The starting design was an antibody Fv, modelled against a bacterial HTH cro/C1-type domain-containing protein.

Target sequence: MTVSETKPSSRMKVAENVRVLRMAMGVSQEALALKAGFHRTYVSQVEREMVNLTVDNLDKLARALKVDSARLLAIPRKKKEKASP

Starting design: VH: EVQLVESGGGLVQPGGSLRLSCAASGFTYDDKNAHWVRQAPGKGLEWVAYIVLDEGPTSYADSVKGRFTISADTSKNTAYLQMNSLRAEDTAVYYCARNDFNKDAAFAYWGQGTLVTVSS VL: DIQMTQSPSSLSASVGDRVTITCRASQSISDFLAWYQQKPGKAPKLLIYSASSLQSGVPSRFSGSRSGTDFTLTISSLQPEDFATYYCQQTLELPYTFGQGTKVEIK

Computed backbone of the complex, before any changes:
């Protein structure tokens, strides 16, 4: 393992990918939960890495986000790097 | 407290360009976004553009797609709207706004608006 | 796109009157609806979010309700400062869309 780098967990991958895709759609966590057929707090729990998702629930999120489920497990894009002095 | 201040409005000829700015203060870092919403004189409100402030995705109303570009400089807490190929129907007060995802994406924060007039 | 149809386009009422403004969504939007007040020369101000939740600092005479795709803003006792134009807006998805507005005039 290289110094300062950690491999993202599947929960972290799903959390970040769901957040990015949801915000691109301009919808709240509760609106996405509604669209995906979840309790209104479920997406919040997913994005806070508090849920061990089933593959079926991953599929529900992917359909609501209009992506293939594999996209939710992809390595997240890094945020734009701030200029360093 | 969140404050939004627009600038850069003015009079411009059809086909011209103008860049609006929206300076923000008082933000948390979570779920940061910026929108532009416009209102033609005597008319209602029209959503124009959206950006996720960490240089995330953008989205545009069909009426401005291809002509307007929303961008942000998070180090300055500022969002921009670059307006090109301006038309008379773009005449409006332009508000910057931010939704609050804890309030089901309602627009809880608005600037005072800046007037753009597109006229010969 | 989700269309929001607002009625009436204008109304006149006396101080103390109960005023209702309606807004209909072209499809189900659950409770993802907001109401705004706009006074001349000013930015819109959020009154109601999530169809019925009152924004902080908004007087309790304002209330919102939902029946299916029909939404109602009620002012229980109109005050002189309530002269304004009111807009509904769906908050479910982009493009966010607004009703065309209701101008409330005080007699």
């Amino acid at each position: 393992m290289t110094v300062s780098e950690t491999k993202p967990s599947s929960r972290m991958k799903v959390a970040e990918n769901v957040r990015v895709l949801r915000m691109a759609m301009g919808v709240s966590q509760e609106a996405l939960a509604l669209k995906a057929g979840f309790h209104r707090t479920y997406v919040s729990q997913v994005e806070r890495e508090m849920v061990n998702l089933t593959v079926d629930n991953l599929d529900k999120l992917a359909r609501a986000l209009k992506v293939d489920s594999a996209r939710l497990l992809a390595i997240p894009r890094k945020k734009k790097e701030k200029a360093s002095p | 407290e969140v404050q939004l201040v627009e600038s850069g409005g003015g009079l411009v000829q059809p086909g011209g360009s103008l860049r609006l700015s929206c300076a923000a203060s008082g933000f948390t870092y979570d779920d940061k976004n910026a929108h532009w919403v416009r209102q033609a004189p005597g008319k209602g409100l029209e959503w124009v553009a959206y950006i996720v402030l960490d240089e995330g995705p953008t989205s545009y109303a069909d009426s401005v797609k291809g002509r307007f570009t929303i961008s942000a400089d998070t180090s300055k807490n500022t969002a921009y709207l670059q307006m090109n190929s301006l038309r008379a129907e773009d005449t409006a007060v332009y508000y910057c706004a931010r939704n609050d995802f804890n309030k089901d994406a309602a627009f809880a924060y608005w600037g005072q608006g800046t007037l753009v007039t597109v006229s010969s | 796109d989700i269309q929001m149809t607002q009625s009436p386009s204008s109304l006149s009422a006396s101080v103390g009157d109960r005023v209702t403004i309606t807004c209909r969504a072209s499809q189900s939007i659950s409770d993802f609806l907001a109401w705004y007040q706009q006074k001349p020369g000013k930015a819109p101000k959020l009154l109601i979010y999530s169809a019925s939740s009152l924004q902080s600092g908004v007087p309790s005479r304002f209330s919102g309700s939902r029946s299916g795709t029909d939404f109602t803003l009620t002012i229980s006792s109109l005050q002189p400062e309530d002269f304004a134009t009111y807009y509904c807006q769906q908050t479910l998805e982009l493009p966010y869309t607004f009703g065309q507005g209701t101008k409330v005039e005080i007699k």

Binder residues carry H: or L: for the heavy or light chain, and target residues have no prefix. Numbering runs sequentially along each chain, without an antibody scheme. Every structure and binding outcome here came from computation, with no experimental measurement.

The Fv straddled the target's G26–S28 loop and its flanking helices. On one side, H:D31, H:Y50, H:V52 and H:F101 gathered around M23. On the other, L:F32 lay across E30, A31 and L34, while L:E93 formed a salt bridge with K35. Between them, L:Y96 hydrogen-bonded to the G26 backbone. Each variant was built on the best design so far, called the template.

## Variant 1: H:Y50→I

H:Y50, in CDR-H2, hydrogen-bonded to the M23 backbone and rested against M23 and G26. The binder was altered by H:Y50→I, and its predicted grip stayed about as it was, so the template was kept. Isoleucine only grazed M23 and A24, but H:D31 gained a salt bridge with K79 and H:D30 met K82, perhaps offsetting the loss. H:D104 lost its salt bridge with R40.

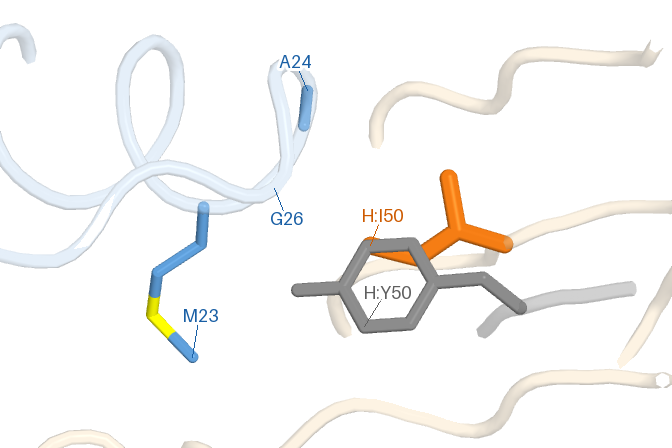
H:Y50→I, with the old side chain in gray, the new one in orange, and target residues M23, A24 and G26 in blue. These views use one predicted model apiece and draw its polar contacts as dashes; the description keeps to bonds found in a majority of the models.

## Variant 2: H:F101→M

H:F101, in CDR-H3, covered M23, V27 and S28. Basically, H:F101→M pushed predicted binding nowhere, and it was not adopted. Methionine covered the same residues, although the H:D104 bridge to R40 again disappeared. A flexible hydrophobic side chain could apparently stand in for the ring.

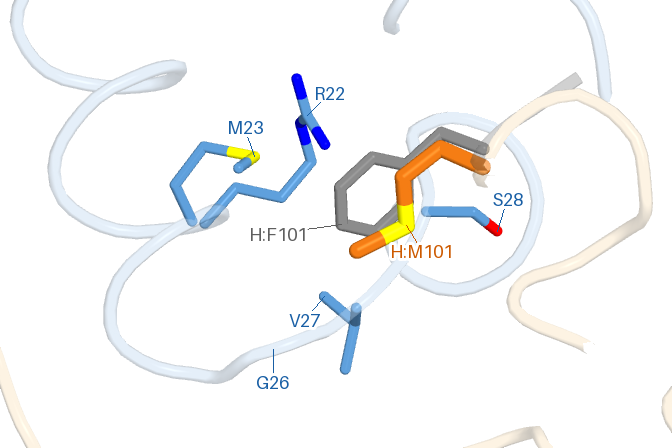
H:F101→M beside target residues M23, V27 and S28.

## Variant 3: H:F101→M/L:L94→I

The methionine swap over M23, V27 and S28 returned with a change to L:L94, a CDR-L3 residue lying against M25 and G26. This variant's affinity was estimated to be far lower than the template's. It could not be placed reliably on the target, leaving no contacts to interpret. Since methionine alone had been tolerated, suspicion fell on the β-branched isoleucine or on the combination.

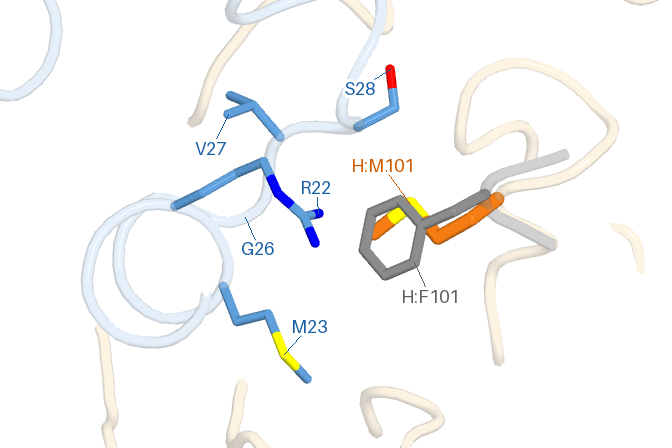
The H:F101→M swap of this pair, with target residues M23, V27 and S28.

## Variant 4: H:D104→N/L:F32→L

H:D104, in CDR-H3, formed a salt bridge with R40 but sat near the similarly charged E30. L:F32, in CDR-L1, covered E30, A31 and L34. With both swapped, the modelled grip tightened greatly, and this variant became the template.

Asparagine gave up the salt bridge and hydrogen-bonded to S28 and E30, while leucine kept contact with E30 and A31. Replacing a repelled carboxylate with a neutral hydrogen-bond donor plausibly helped, though neither swap was tested alone.

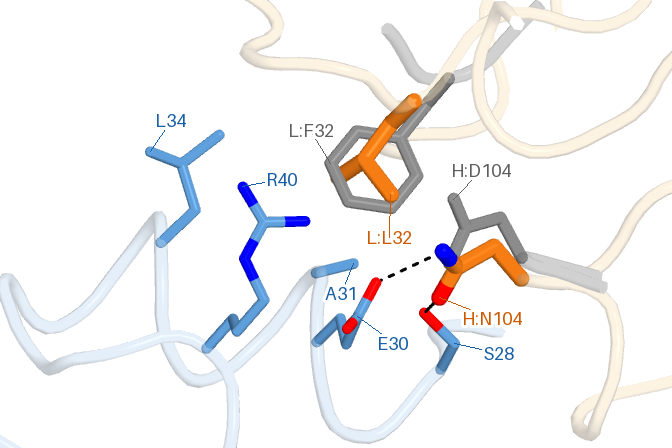
H:D104→N/L:F32→L among target residues S28, E30, A31, L34 and R40.

## Variant 5: H:N99→M

H:N99, in CDR-H3, only brushed G26. H:N99→M pushed predicted binding upward and was carried forward. Methionine settled against G26, while H:F101 lost contact with S28. Glycine has no side chain to shield its backbone, and the longer, flexible methionine probably filled the space above it.

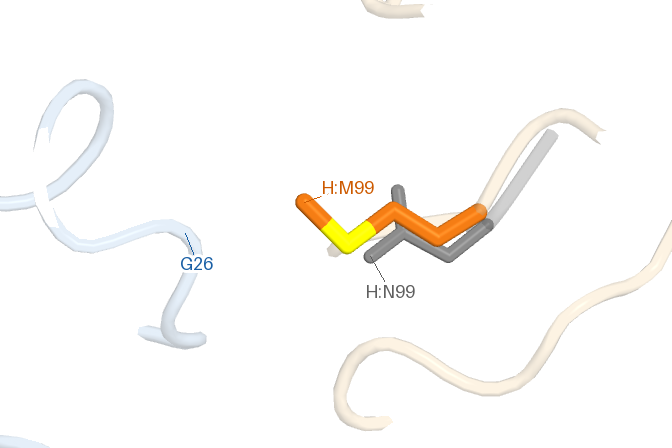
H:N99→M next to target residue G26.

## Variant 6: H:M99→Y/L:D31→E

H:M99 now rested on G26, and L:D31, in CDR-L1, just reached R40. With both replaced, affinity was estimated to be far below the template's. Tyrosine hydrogen-bonded to the G26 backbone, but glutamate brought its negative charge close to E30. Repulsion, the ring's bulk or both may have outweighed the new bond.

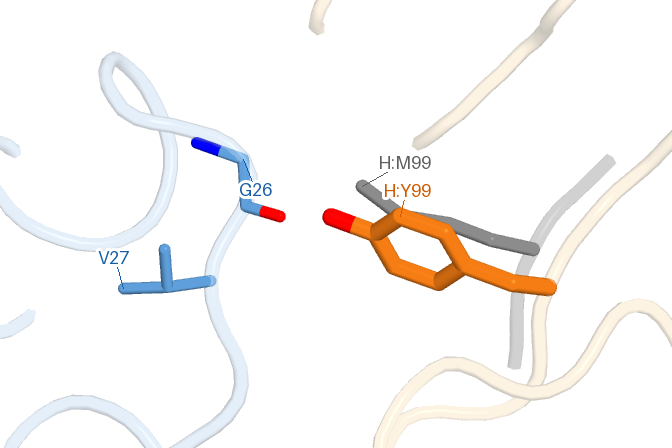
H:M99→Y beside target residues G26 and V27.

## Variant 7: H:Y50→F/H:N104→Y

H:Y50 hydrogen-bonded to the M23 backbone, and H:N104 to S28 and E30. The binder was altered at both positions, and its predicted grip loosened sharply. Phenylalanine still met G26, but the new tyrosine only skimmed S28. The binder shifted, taking H:M99 off G26. The lost hydrogen bonds probably contributed, despite a new backbone bond between H:F101 and R22.

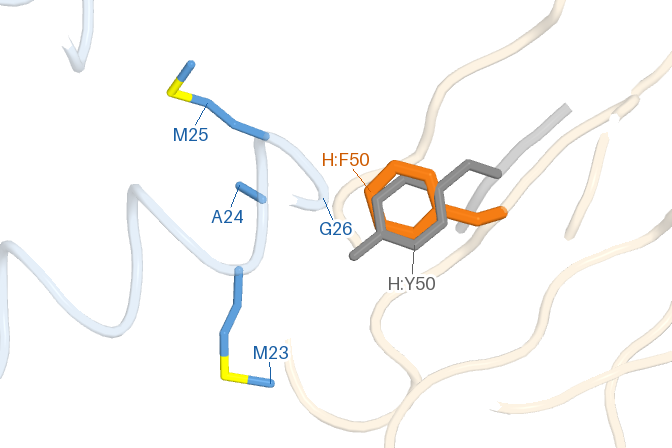
H:Y50→F with target residues M23, A24, M25 and G26.

## Variant 8: H:E55→D

H:E55, in CDR-H2, had no lasting contact with the target. Shortening it to aspartate left predicted binding about level, and the template stood. Aspartate made no stable contact either, which likely explains the indifference. Elsewhere, L:D31 came close to E30.

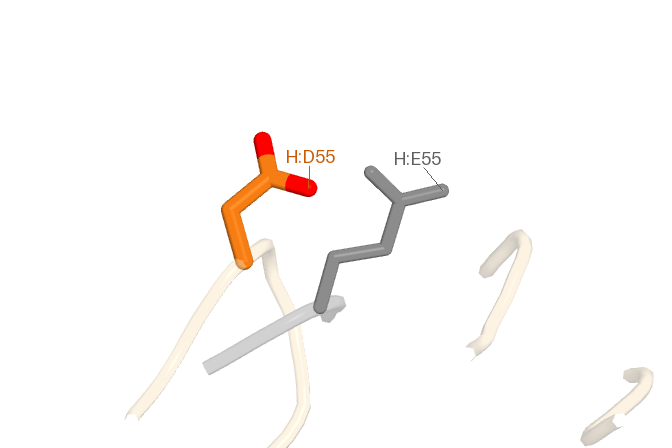
H:E55→D, with no target residue near enough to be drawn.

## Variant 9: L:S30→G/L:L92→P

L:S30, in CDR-L1, touched L34, while L:L92, in CDR-L3, lay against A31 and K35. The variant's affinity was estimated to be much lower than the template's. Glycine kept only faint contact with L34, and proline with V27 and A31. Both swaps thinned the packing against this helix, and either could also have changed the shape of its loop.

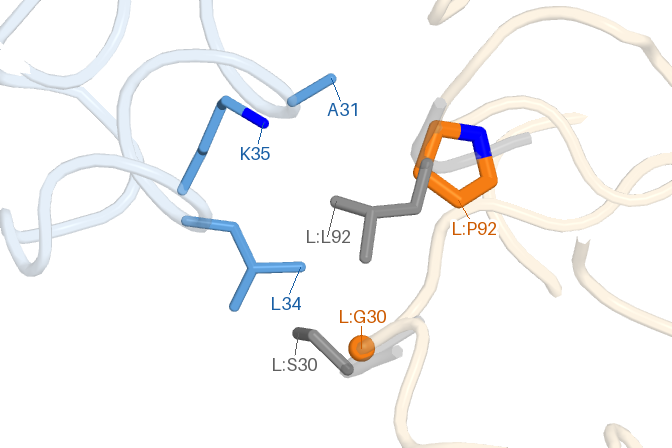
L:S30→G/L:L92→P facing target residues A31, L34 and K35.

## Variant 10: H:P57→M

H:P57, in CDR-H2, sat against A24. Changing it to methionine loosened the modelled grip. The new side chain still met A24, so the contacts did not explain the decline. Proline restricts the backbone and may have held this loop in a useful shape.

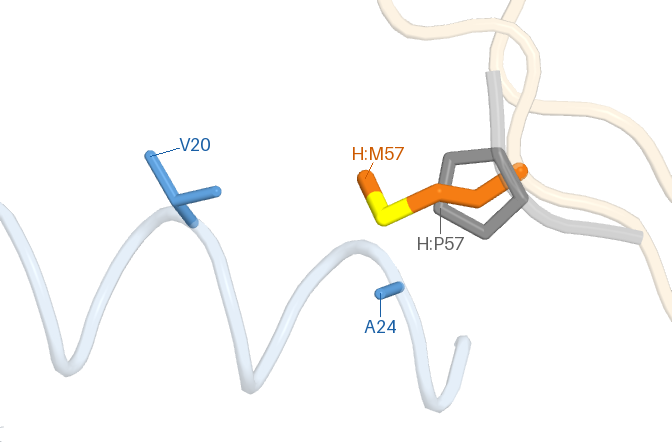
H:P57→M near target residues V20 and A24.

## Variant 11: H:Y50→F/H:P57→M

The same swap beside A24 was paired with removal of the hydroxyl from H:Y50, which bonded to the M23 backbone. Together they pushed predicted binding far downward. The new residues still touched G26 and A24, but the hydrogen bond vanished, the binder moved and H:V52 left M23.

The drop exceeded that for H:P57→M alone, suggesting an added cost from phenylalanine. The missing bond may not be the whole reason, since isoleucine had been tolerated here in the starting design.

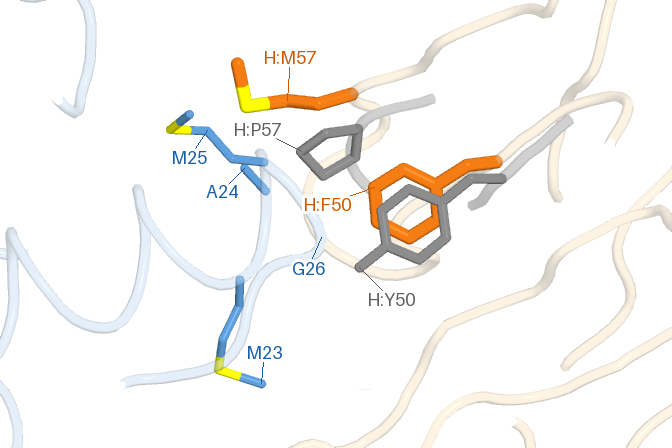
H:Y50→F/H:P57→M alongside target residues M23 to G26.

## Variant 12: L:T91→V/L:L92→Y

In CDR-L3, L:T91 grazed A31, and L:L92 contacted A31 and K35. Estimated affinity for the double swap fell far short of the template's. Valine still grazed A31, while tyrosine kept only K35. The binder settled differently, with L:L32 reaching L34 but H:M99 leaving G26 and H:F101 leaving M23. The larger ring may have displaced it, though valine's part was not isolated.

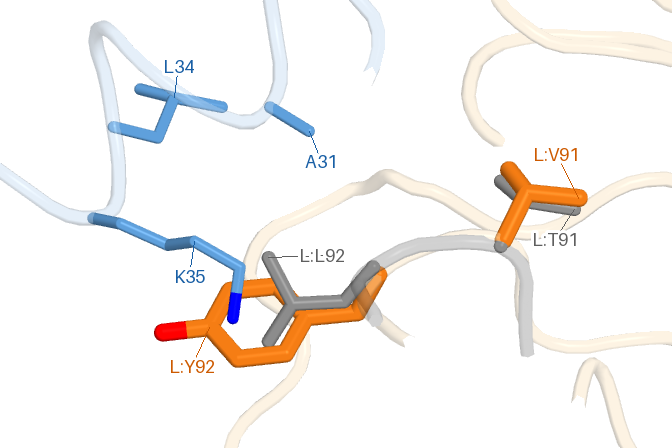
L:T91→V/L:L92→Y opposite target residues A31, L34 and K35.

## Variant 13: L:L32→A/L:Y96→M

L:L32 leaned on E30 and A31, and L:Y96, in CDR-L3, hydrogen-bonded to the G26 backbone. Once both were replaced, the predicted grip was much looser. Alanine made no lasting contact, methionine merely brushed G26, and H:N104 no longer nestled against E30. Lost packing and the lost backbone bond were both plausible causes.

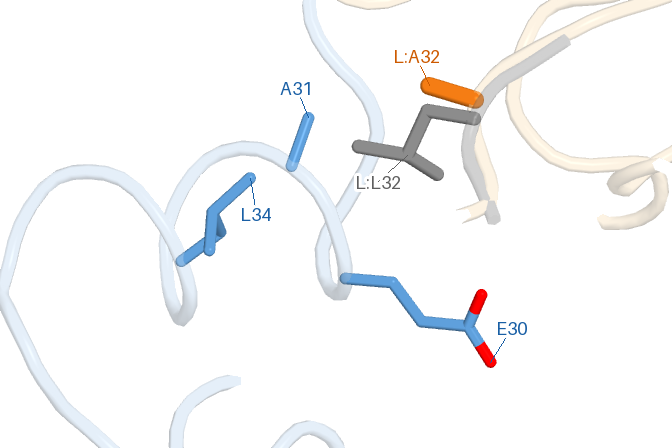
L:L32→A with target residues E30, A31 and L34.

## Variant 14: L:T91→S/L:L94→I

Both residues made only light contact in this template, L:T91 with A31 and L:L94 with M25 and G26. The pair of swaps pushed computed binding downward. Their own contacts hardly changed, but H:M99 came away from G26, hinting at an indirect effect on how the loops sat. L:L94→I had now appeared in two setbacks, though never alone.

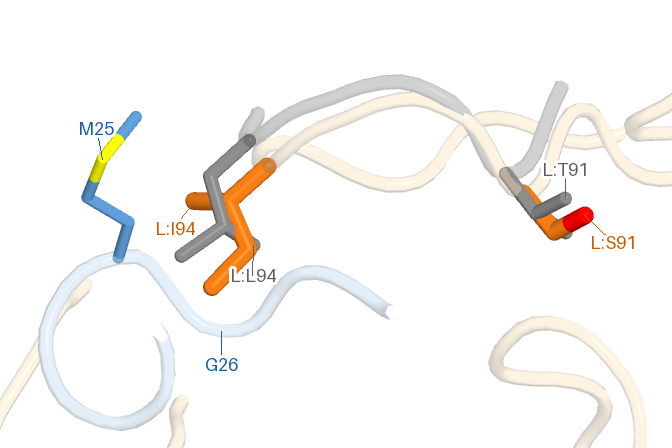
L:T91→S/L:L94→I near target residues M25 and G26.

## Variant 15: H:A108→D/L:Y96→R

H:A108, in CDR-H3, made no stable contact with the target, whereas L:Y96 bonded to the G26 backbone. This variant's affinity was estimated to be higher than the template's, and both swaps were carried forward.

Arginine kept the G26 bond, and aspartate stayed off the target. H:V52 eased away from M23 and L:D31 approached E30, so the contacts offered no clear reason for the gain. Arginine's guanidinium group may suit a backbone carbonyl well, but an indirect effect of the aspartate was also possible.

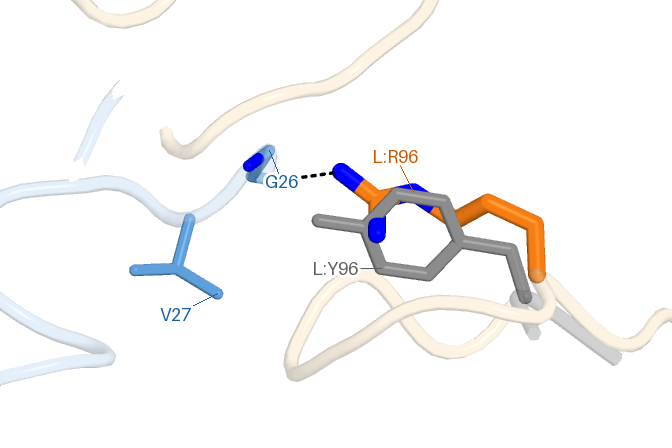
L:Y96→R beside target residues G26 and V27.

## Variant 16: H:Y50→W/L:R96→M

H:Y50 and L:R96 hydrogen-bonded to the backbone at M23 and G26, respectively. The binder was altered at both sites, and its modelled grip slackened greatly. Tryptophan spread over A24, M25 and G26, while methionine scarcely reached G26. Broader packing apparently could not make up for losing both bonds.

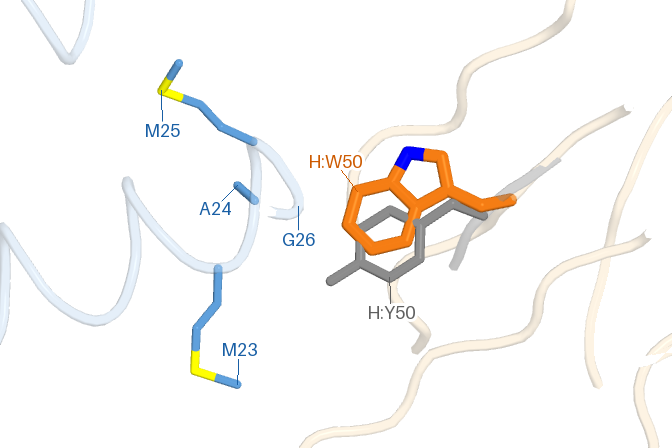
H:Y50→W with target residues M23, A24, M25 and G26.

## Variant 17: H:V52→Y

H:V52, in CDR-H2, only skimmed M23 and A24 in this template. Basically, H:V52→Y moved predicted binding neither way, and valine was retained. Tyrosine made fuller contact with both residues, suggesting that extra packing here added little.

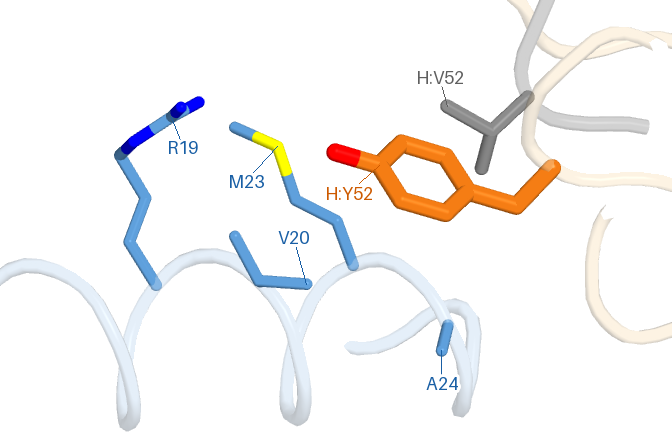
H:V52→Y among target residues R19, V20, M23 and A24.

## The best design and what the target favored

The best design was variant 15, which carried H:N99→M/H:D104→N/H:A108→D/L:F32→L/L:Y96→R relative to the start. It was predicted to bind far better than the starting design, and its interface was modelled with confidence.

Final design: VH: EVQLVESGGGLVQPGGSLRLSCAASGFTYDDKNAHWVRQAPGKGLEWVAYIVLDEGPTSYADSVKGRFTISADTSKNTAYLQMNSLRAEDTAVYYCARMDFNKNAAFDYWGQGTLVTVSS VL: DIQMTQSPSSLSASVGDRVTITCRASQSISDLLAWYQQKPGKAPKLLIYSASSLQSGVPSRFSGSRSGTDFTLTISSLQPEDFATYYCQQTLELPRTFGQGTKVEIK

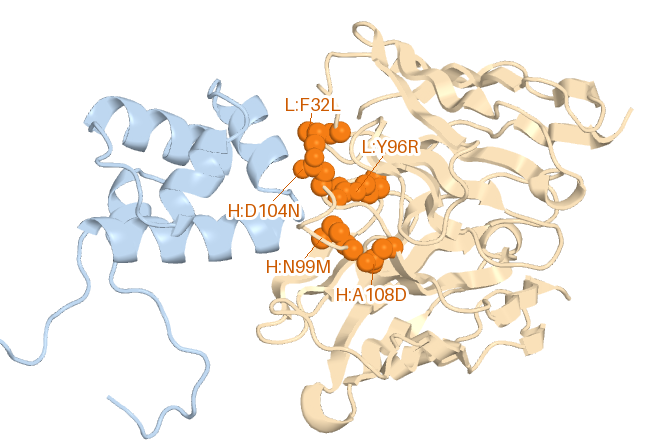
The whole final complex, with the target in pale blue, the binder in pale orange and the side chains that differ from the start as orange spheres.

The predictions favored a binder that hydrogen-bonded to the target's exposed backbone and surrounded it with hydrophobic side chains. H:Y50 bonded to M23 and L:R96 to G26, while H:M99 covered G26 and H:F101 spanned M23, G26 and V27. Methionine had served about equally at H:101 in the starting design, and proline was preferred to methionine at H:57, beside A24.

Near E30, the favored arrangement was a neutral hydrogen-bonding asparagine at H:104 together with leucine at L:32. Further along that helix, L:L92 supplied aliphatic contact with A31, L34 and K35, L:S30 touched L34, and the acidic L:E93 paired with K35. L:D31 bridged to R40, though it remained close to E30.

The predictions argued against placing more negative charge near E30, removing hydrogen-bonding groups at H:50, H:104 or L:96, and shrinking L:32 to alanine. They also disfavored variants with tyrosine at H:99, H:104 or L:92, proline at L:92, or isoleucine at L:94. These warnings came from paired swaps, so they apply most firmly to the combinations tried.